Designing a minibinder for a cyanobacterial helix-turn-helix regulator

The binder covered a largely helical surface on a helix-turn-helix transcriptional regulator from Cyanophyceae. Small and aliphatic side chains filled the middle of this patch, and polar and charged ones lined its edges.

Target sequence, possibly one domain of the protein: MQAQDFQPTAIANRDITGIDAWDTCDNRHSTIACPTSEVLDLIAHKWTVQIIYYLHQQRVLRFRQLHRLVAPITQKELTKRLRKLESVGLINRTAYAEVPPRVEYQLTELGLTLVQPLAVLAQWAEDNLDTIKAHQSQNQNID

Starting binder, 72 residues: DEEEDTEEERRRVTAELLAAFRRRGEEAAAAGEEESEEEDSLEYLVGQLYLLAVQEYGEVARARRVLARLRQ

All structures and binding effects here were predicted from computer models, and none was measured. The binder had three helices, the second lying against target V49 and Y53 on one side and target V115 to L129 on the other. Each design was made from the running best, at first the starting binder, and its substitutions were carried forward only if predicted binding improved.

1. F21T changed a phenylalanine in binder helix 1 that rested against target Q50. Swapping in threonine was predicted to leave a weaker binder, and the model could not place it reliably. The short side chain probably could not cover Q50 as the broad ring had.

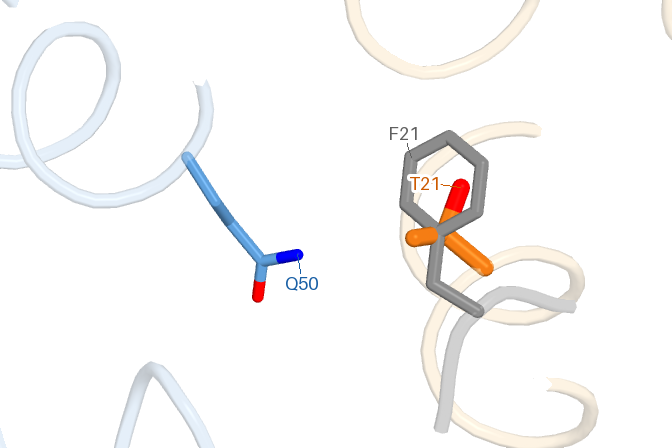
F21T beside target Q50, with the old side chain gray, the new one orange and target residues blue. Each close-up shows one of several predicted models, with close polar atoms joined by dashes; a bond that most other predictions lack is treated as absent in the text.

2. R69M replaced an arginine in binder helix 3 that formed salt bridges with target E126 and D130 and leaned on target L129. Scoring placed it below the running best in predicted binding, with no dependable pose. Methionine is long but uncharged, so losing the salt bridges was the likely cost.

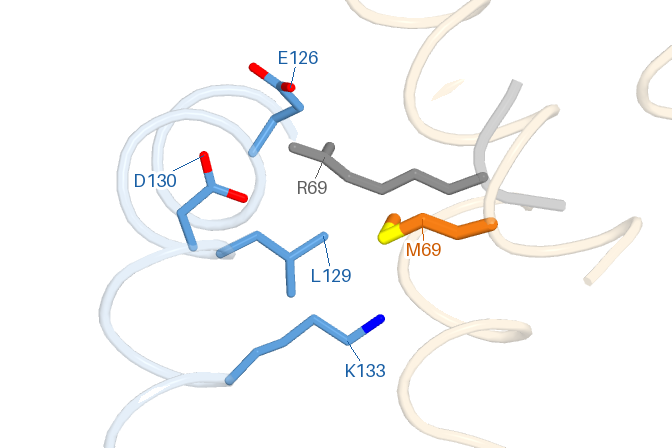
R69M with target E126, L129, D130 and K133.

3. V46Y and L52M both altered binder helix 2. V46 touched target A125 and E126, while L52 nestled among target V49, Y53, V115, L118 and A119. With the pair, predicted binding weakened, and the docking became uncertain. Tyrosine may have been too bulky, or methionine a poorer fit than branched leucine, but the effects could not be separated.

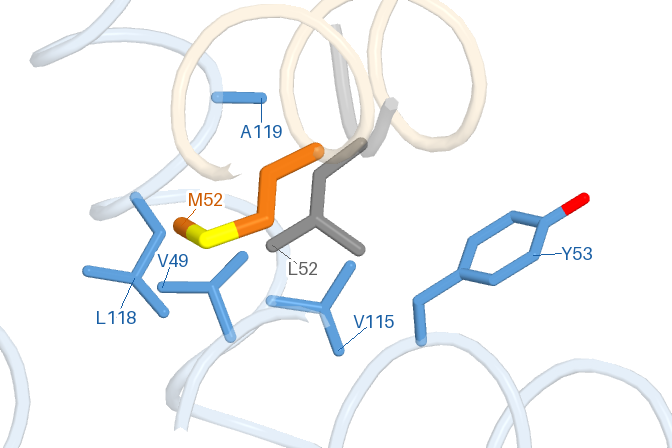
L52M, overlaid on the earlier pose, among target V49, Y53, V115, L118 and A119.

4. Y57S exchanged a tyrosine in binder helix 2 that hydrogen-bonded to target Q116 and lay over target A119 and V120. With serine in place, the binder was predicted to underperform the running best. No trustworthy complex emerged. Serine kept a hydroxyl but presumably lacked the reach and nonpolar surface of the ring.

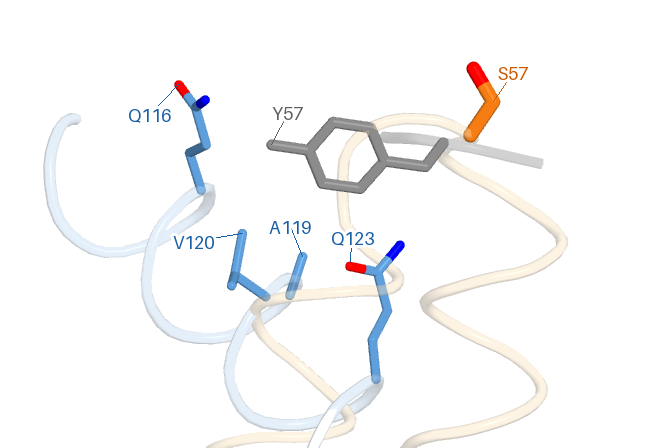
Y57S, overlaid on the earlier pose, near target Q116, A119 and V120.

5. L49Y and R69P came together. Binder L49, in helix 2, sat among target V49, L118, L121 and A122, and binder R69 paired with target E126 and D130. Swapping in both gave a weaker predicted binder whose position was unresolved. Tyrosine could have crowded the nonpolar pocket, while proline removed a charge and could have disrupted helix 3.

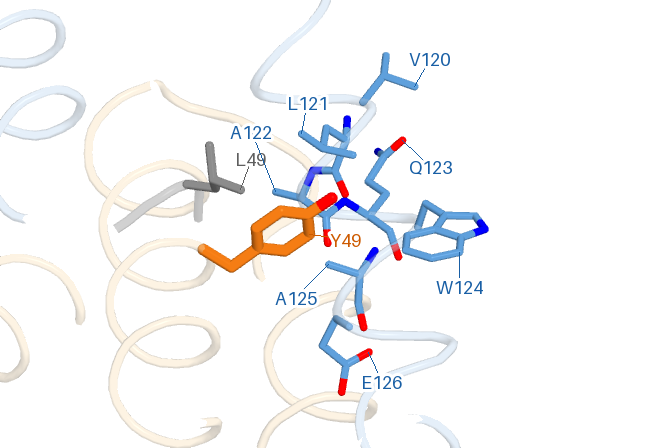
L49Y, overlaid on the earlier pose, near target L121, A122 and A125.

6. Q48E altered a glutamine in binder helix 2 that hydrogen-bonded to the backbone of target K46 and touched target V49 and Q50. The design scored below the running best in predicted binding and had no reliable pose. Glutamate has nearly the same shape but cannot donate a hydrogen bond, suggesting that the amide mattered.

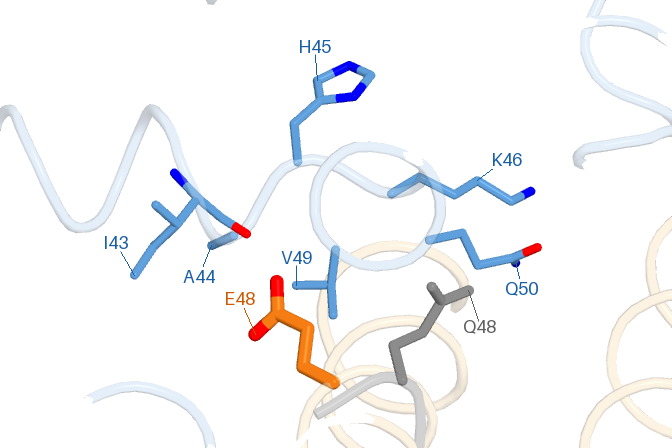
Q48E, overlaid on the earlier pose, near target K46, V49 and Q50.

7. E35D shortened an acidic residue in the loop between binder helices 1 and 2, where it had no steady target contact. With E35D, predicted binding improved, and this became the running best. The aspartate only grazed target K76 and E77, too little to explain the gain.

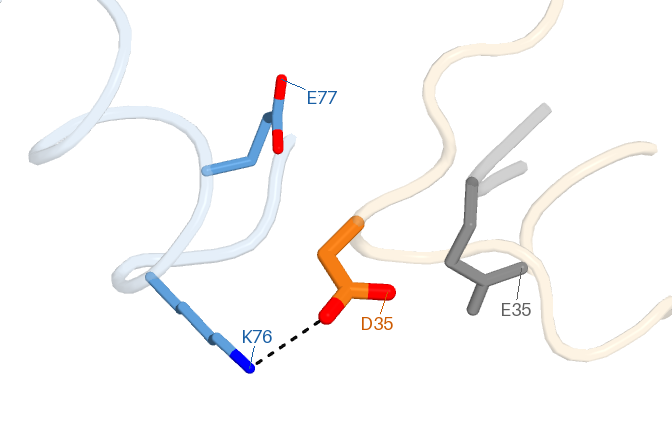
E35D near target K76 and E77, with the old binder overlaid on the new pose.

8. Y57R returned to binder Y57, which now rested on target A119, V120 and Q123. With arginine in place, the binder was predicted to underperform the running best by a wide margin, and its placement was uncertain. Length was apparently not enough, as a flexible, charged chain makes a poor cover for alanine and valine.

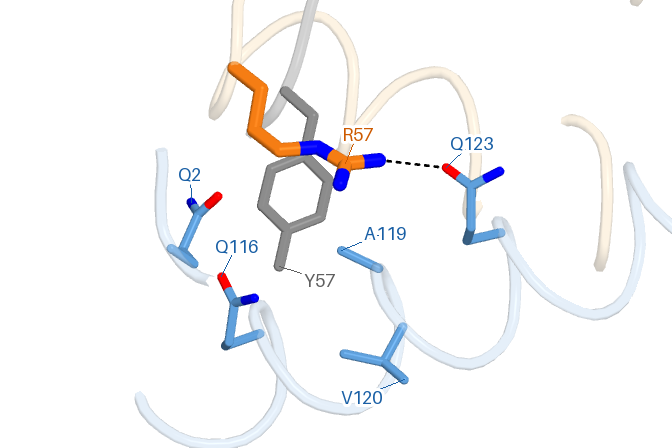
Y57R with target Q116, A119, V120 and Q123.

9. V46I added one carbon to binder V46, which lay against target A125. Swapping in isoleucine left an equally good binder by prediction, so valine stayed. Isoleucine kept the A125 contact and also reached target L129. The site seemed to accept a slightly larger branched side chain without rewarding it.

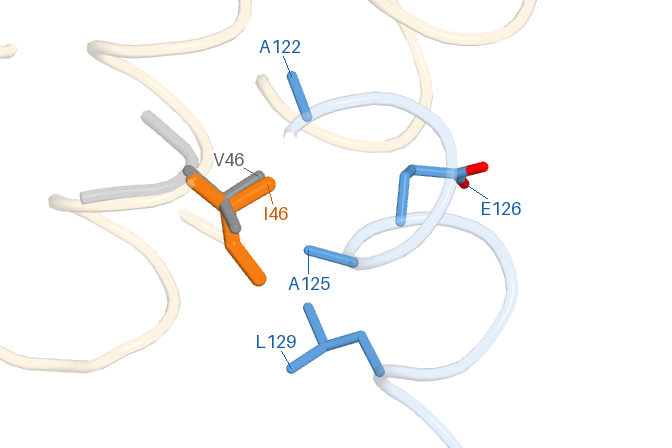
V46I with target A122, A125, E126 and L129.

10. F21V put valine in place of the binder ring that rested on target Q50. Scoring placed its predicted binding far below the running best, and no convincing pose was found. Polar threonine and nonpolar valine had now both fallen short, which pointed to a need for size or a flat ring.

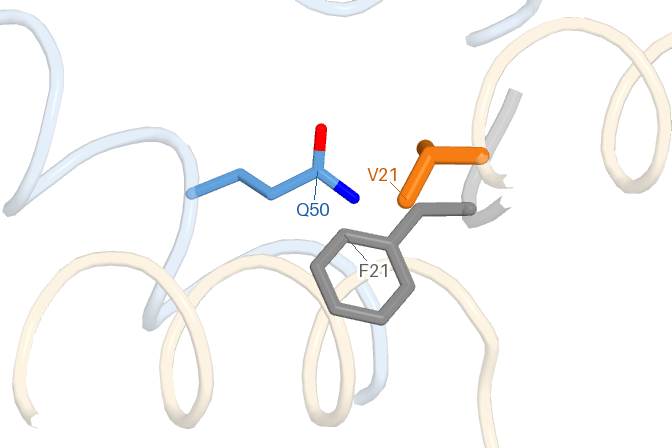
F21V, overlaid on the earlier pose, beside target Q50.

11. Y57D introduced an acid where binder Y57 covered target A119, V120 and Q123. With Y57D, predicted binding weakened sharply, and the model settled on no clear complex. Neutral, positive and negative replacements had all lost ground, so the missing aromatic surface was the simplest explanation.

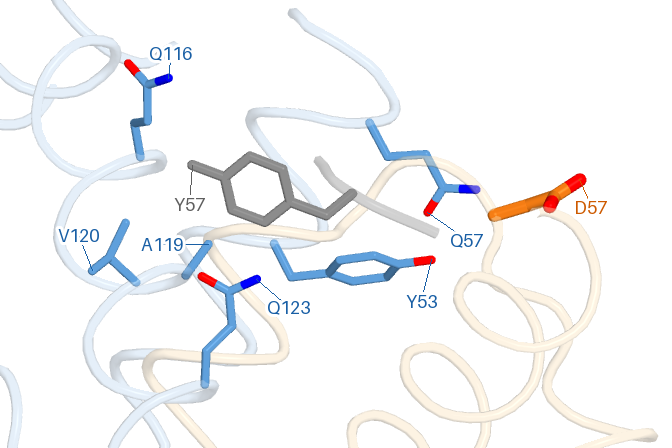
Y57D, overlaid on the earlier pose, near target A119, V120 and Q123.

12. A29R and S36D changed binder A29, in helix 1 without a steady target contact, and binder S36, which brushed target H45 from the following loop. With both in place, the binder was predicted to outperform the running best by far, and both were kept. Binder R29 lay on target P72 and hydrogen-bonded to its backbone, while binder D36 formed a salt bridge with target K80. Binder D35 gained contacts with target T74 and E77, and binder R62 a salt bridge with target E126. The pair probably anchored a loosely held edge, though neither could be credited alone.

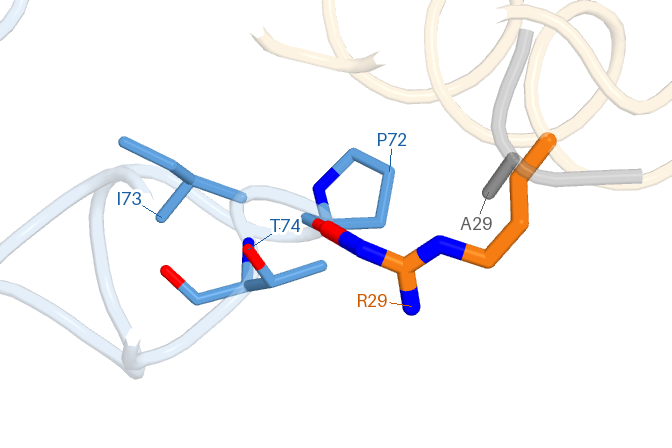
A29R with target P72, I73 and T74.

13. Q48S shortened the binder glutamine that bonded to the backbone of target K46 and touched target V49. Swapping in serine was predicted to leave a much weaker binder, with no dependable pose. Serine can donate a hydrogen bond but was probably too short. Together with Q48E, this suggested that both reach and a donor were needed.

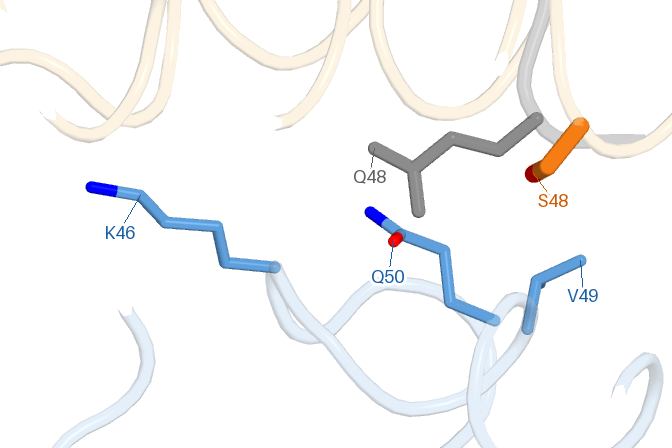
Q48S, overlaid on the earlier pose, near target K46, V49 and Q50.

14. Y50M replaced a tyrosine in binder helix 2 that lay against target A122, Q123 and E126. It scored above the running best in predicted binding and was carried forward. Methionine kept the A122 and E126 contacts. Binder E59 and R62 gained packing against target Q123, although binder Y57 lost it and binder Q55 lost a hydrogen bond to target Q57. The slimmer side chain may have let its neighbors settle closer.

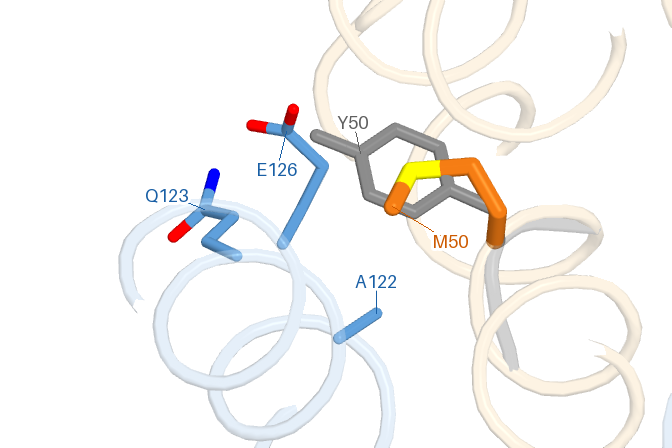
Y50M with target A122, Q123 and E126.

15. E43Q and L45R changed two lightly engaged residues in binder helix 2. E43 skimmed target L129 and K133, and L45 skimmed target I43. With the pair, predicted binding weakened greatly, and the pose became unreliable. The faint contacts did not explain this, although removing an acid near target K133 or putting a charge beside target I43 could have contributed.

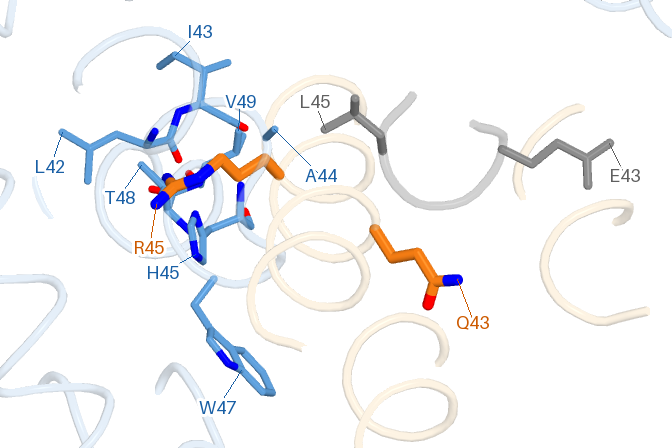
L45R and E43Q, overlaid on the earlier pose, with target I43, A44, H45 and W47 shown.

16. L42V and R65F altered binder L42, which packed from helix 2 against target L129 and I132, and binder R65, which formed a salt bridge from helix 3 to target E126. With both in place, the binder was predicted to fall far short of the running best. Valine kept both contacts, but phenylalanine hardly reached E126, and the backbone hydrogen bond between binder E39 and target A44 disappeared. The lost salt bridge was a plausible cause, though it was not tested alone.

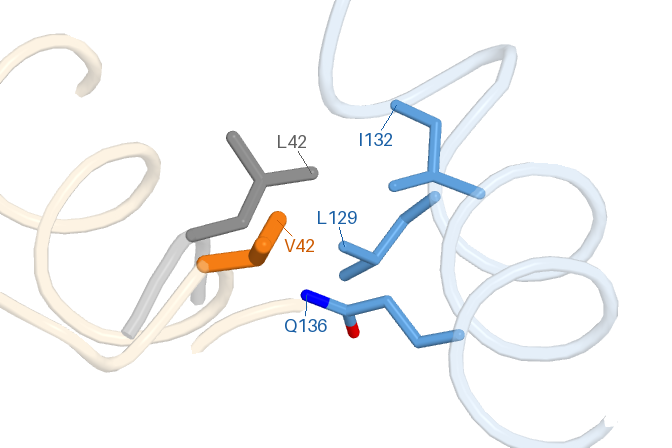
L42V with target L129, I132 and Q136.

17. T14E and E37K changed binder T14, in helix 1 and just touching target Y53, and binder E37, in the loop and just touching target H45 and K46. Swapping in both left a predicted binder about as good as the running best, and neither was kept. Binder E14 hydrogen-bonded to Y53 and packed against it, binder K37 only brushed K46, and binder D35 gained packing on target T74. Binder E39 lost its backbone bond to target A44, so gains and losses may have canceled.

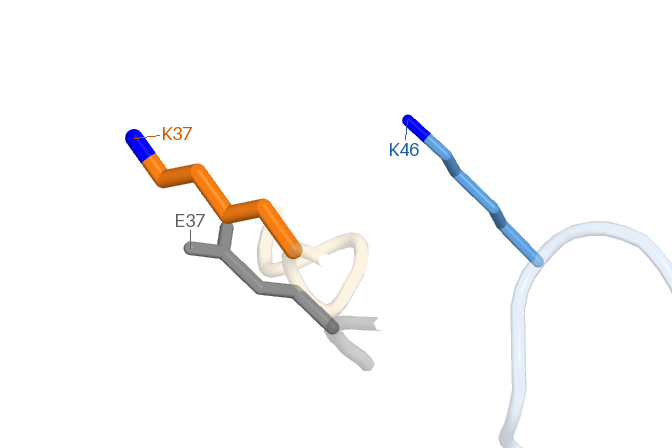
E37K beside target K46.

The best design overall was design 14, carrying E35D, A29R, S36D and Y50M. It was predicted to bind far better than the starting binder, with a confidently modeled interface.

Final binder: DEEEDTEEERRRVTAELLAAFRRRGEEARAAGEEDDEEEDSLEYLVGQLMLLAVQEYGEVARARRVLARLRQ

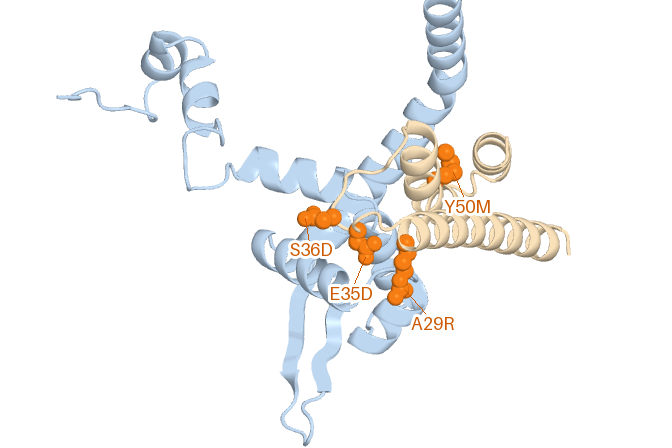
The final complex, with the target pale blue, the binder pale orange and side chains that differ from the start as orange spheres.

For this target, the predictions favored a nonpolar center on binder helix 2. Leucines 49 and 52 filled the surface around target V49 and L118, L42 covered target L129 and I132, and position 46 took valine or isoleucine. The three leucines were changed only in paired substitutions, so their individual importance remained uncertain. Methionine was preferred to tyrosine at binder position 50. Around this center, the models favored aromatic rings at binder positions 21 and 57, over target Q50 and target A119 and V120 respectively, and glutamine at binder position 48 to bond with the backbone of target K46.

At the edges, the predictions favored binder arginines 62, 65 and 69 facing the acidic target residues E126, D127 and D130, with the clearest evidence at 69. They also favored binder D35 near target T74, and binder R29, on target P72, together with D36, although the salt bridge from D36 did not persist in the final model. The changes they disfavored were shrinking binder F21, replacing Y57 with small or charged residues, shortening or charging Q48, and removing the positive charges that faced the target's acidic edge.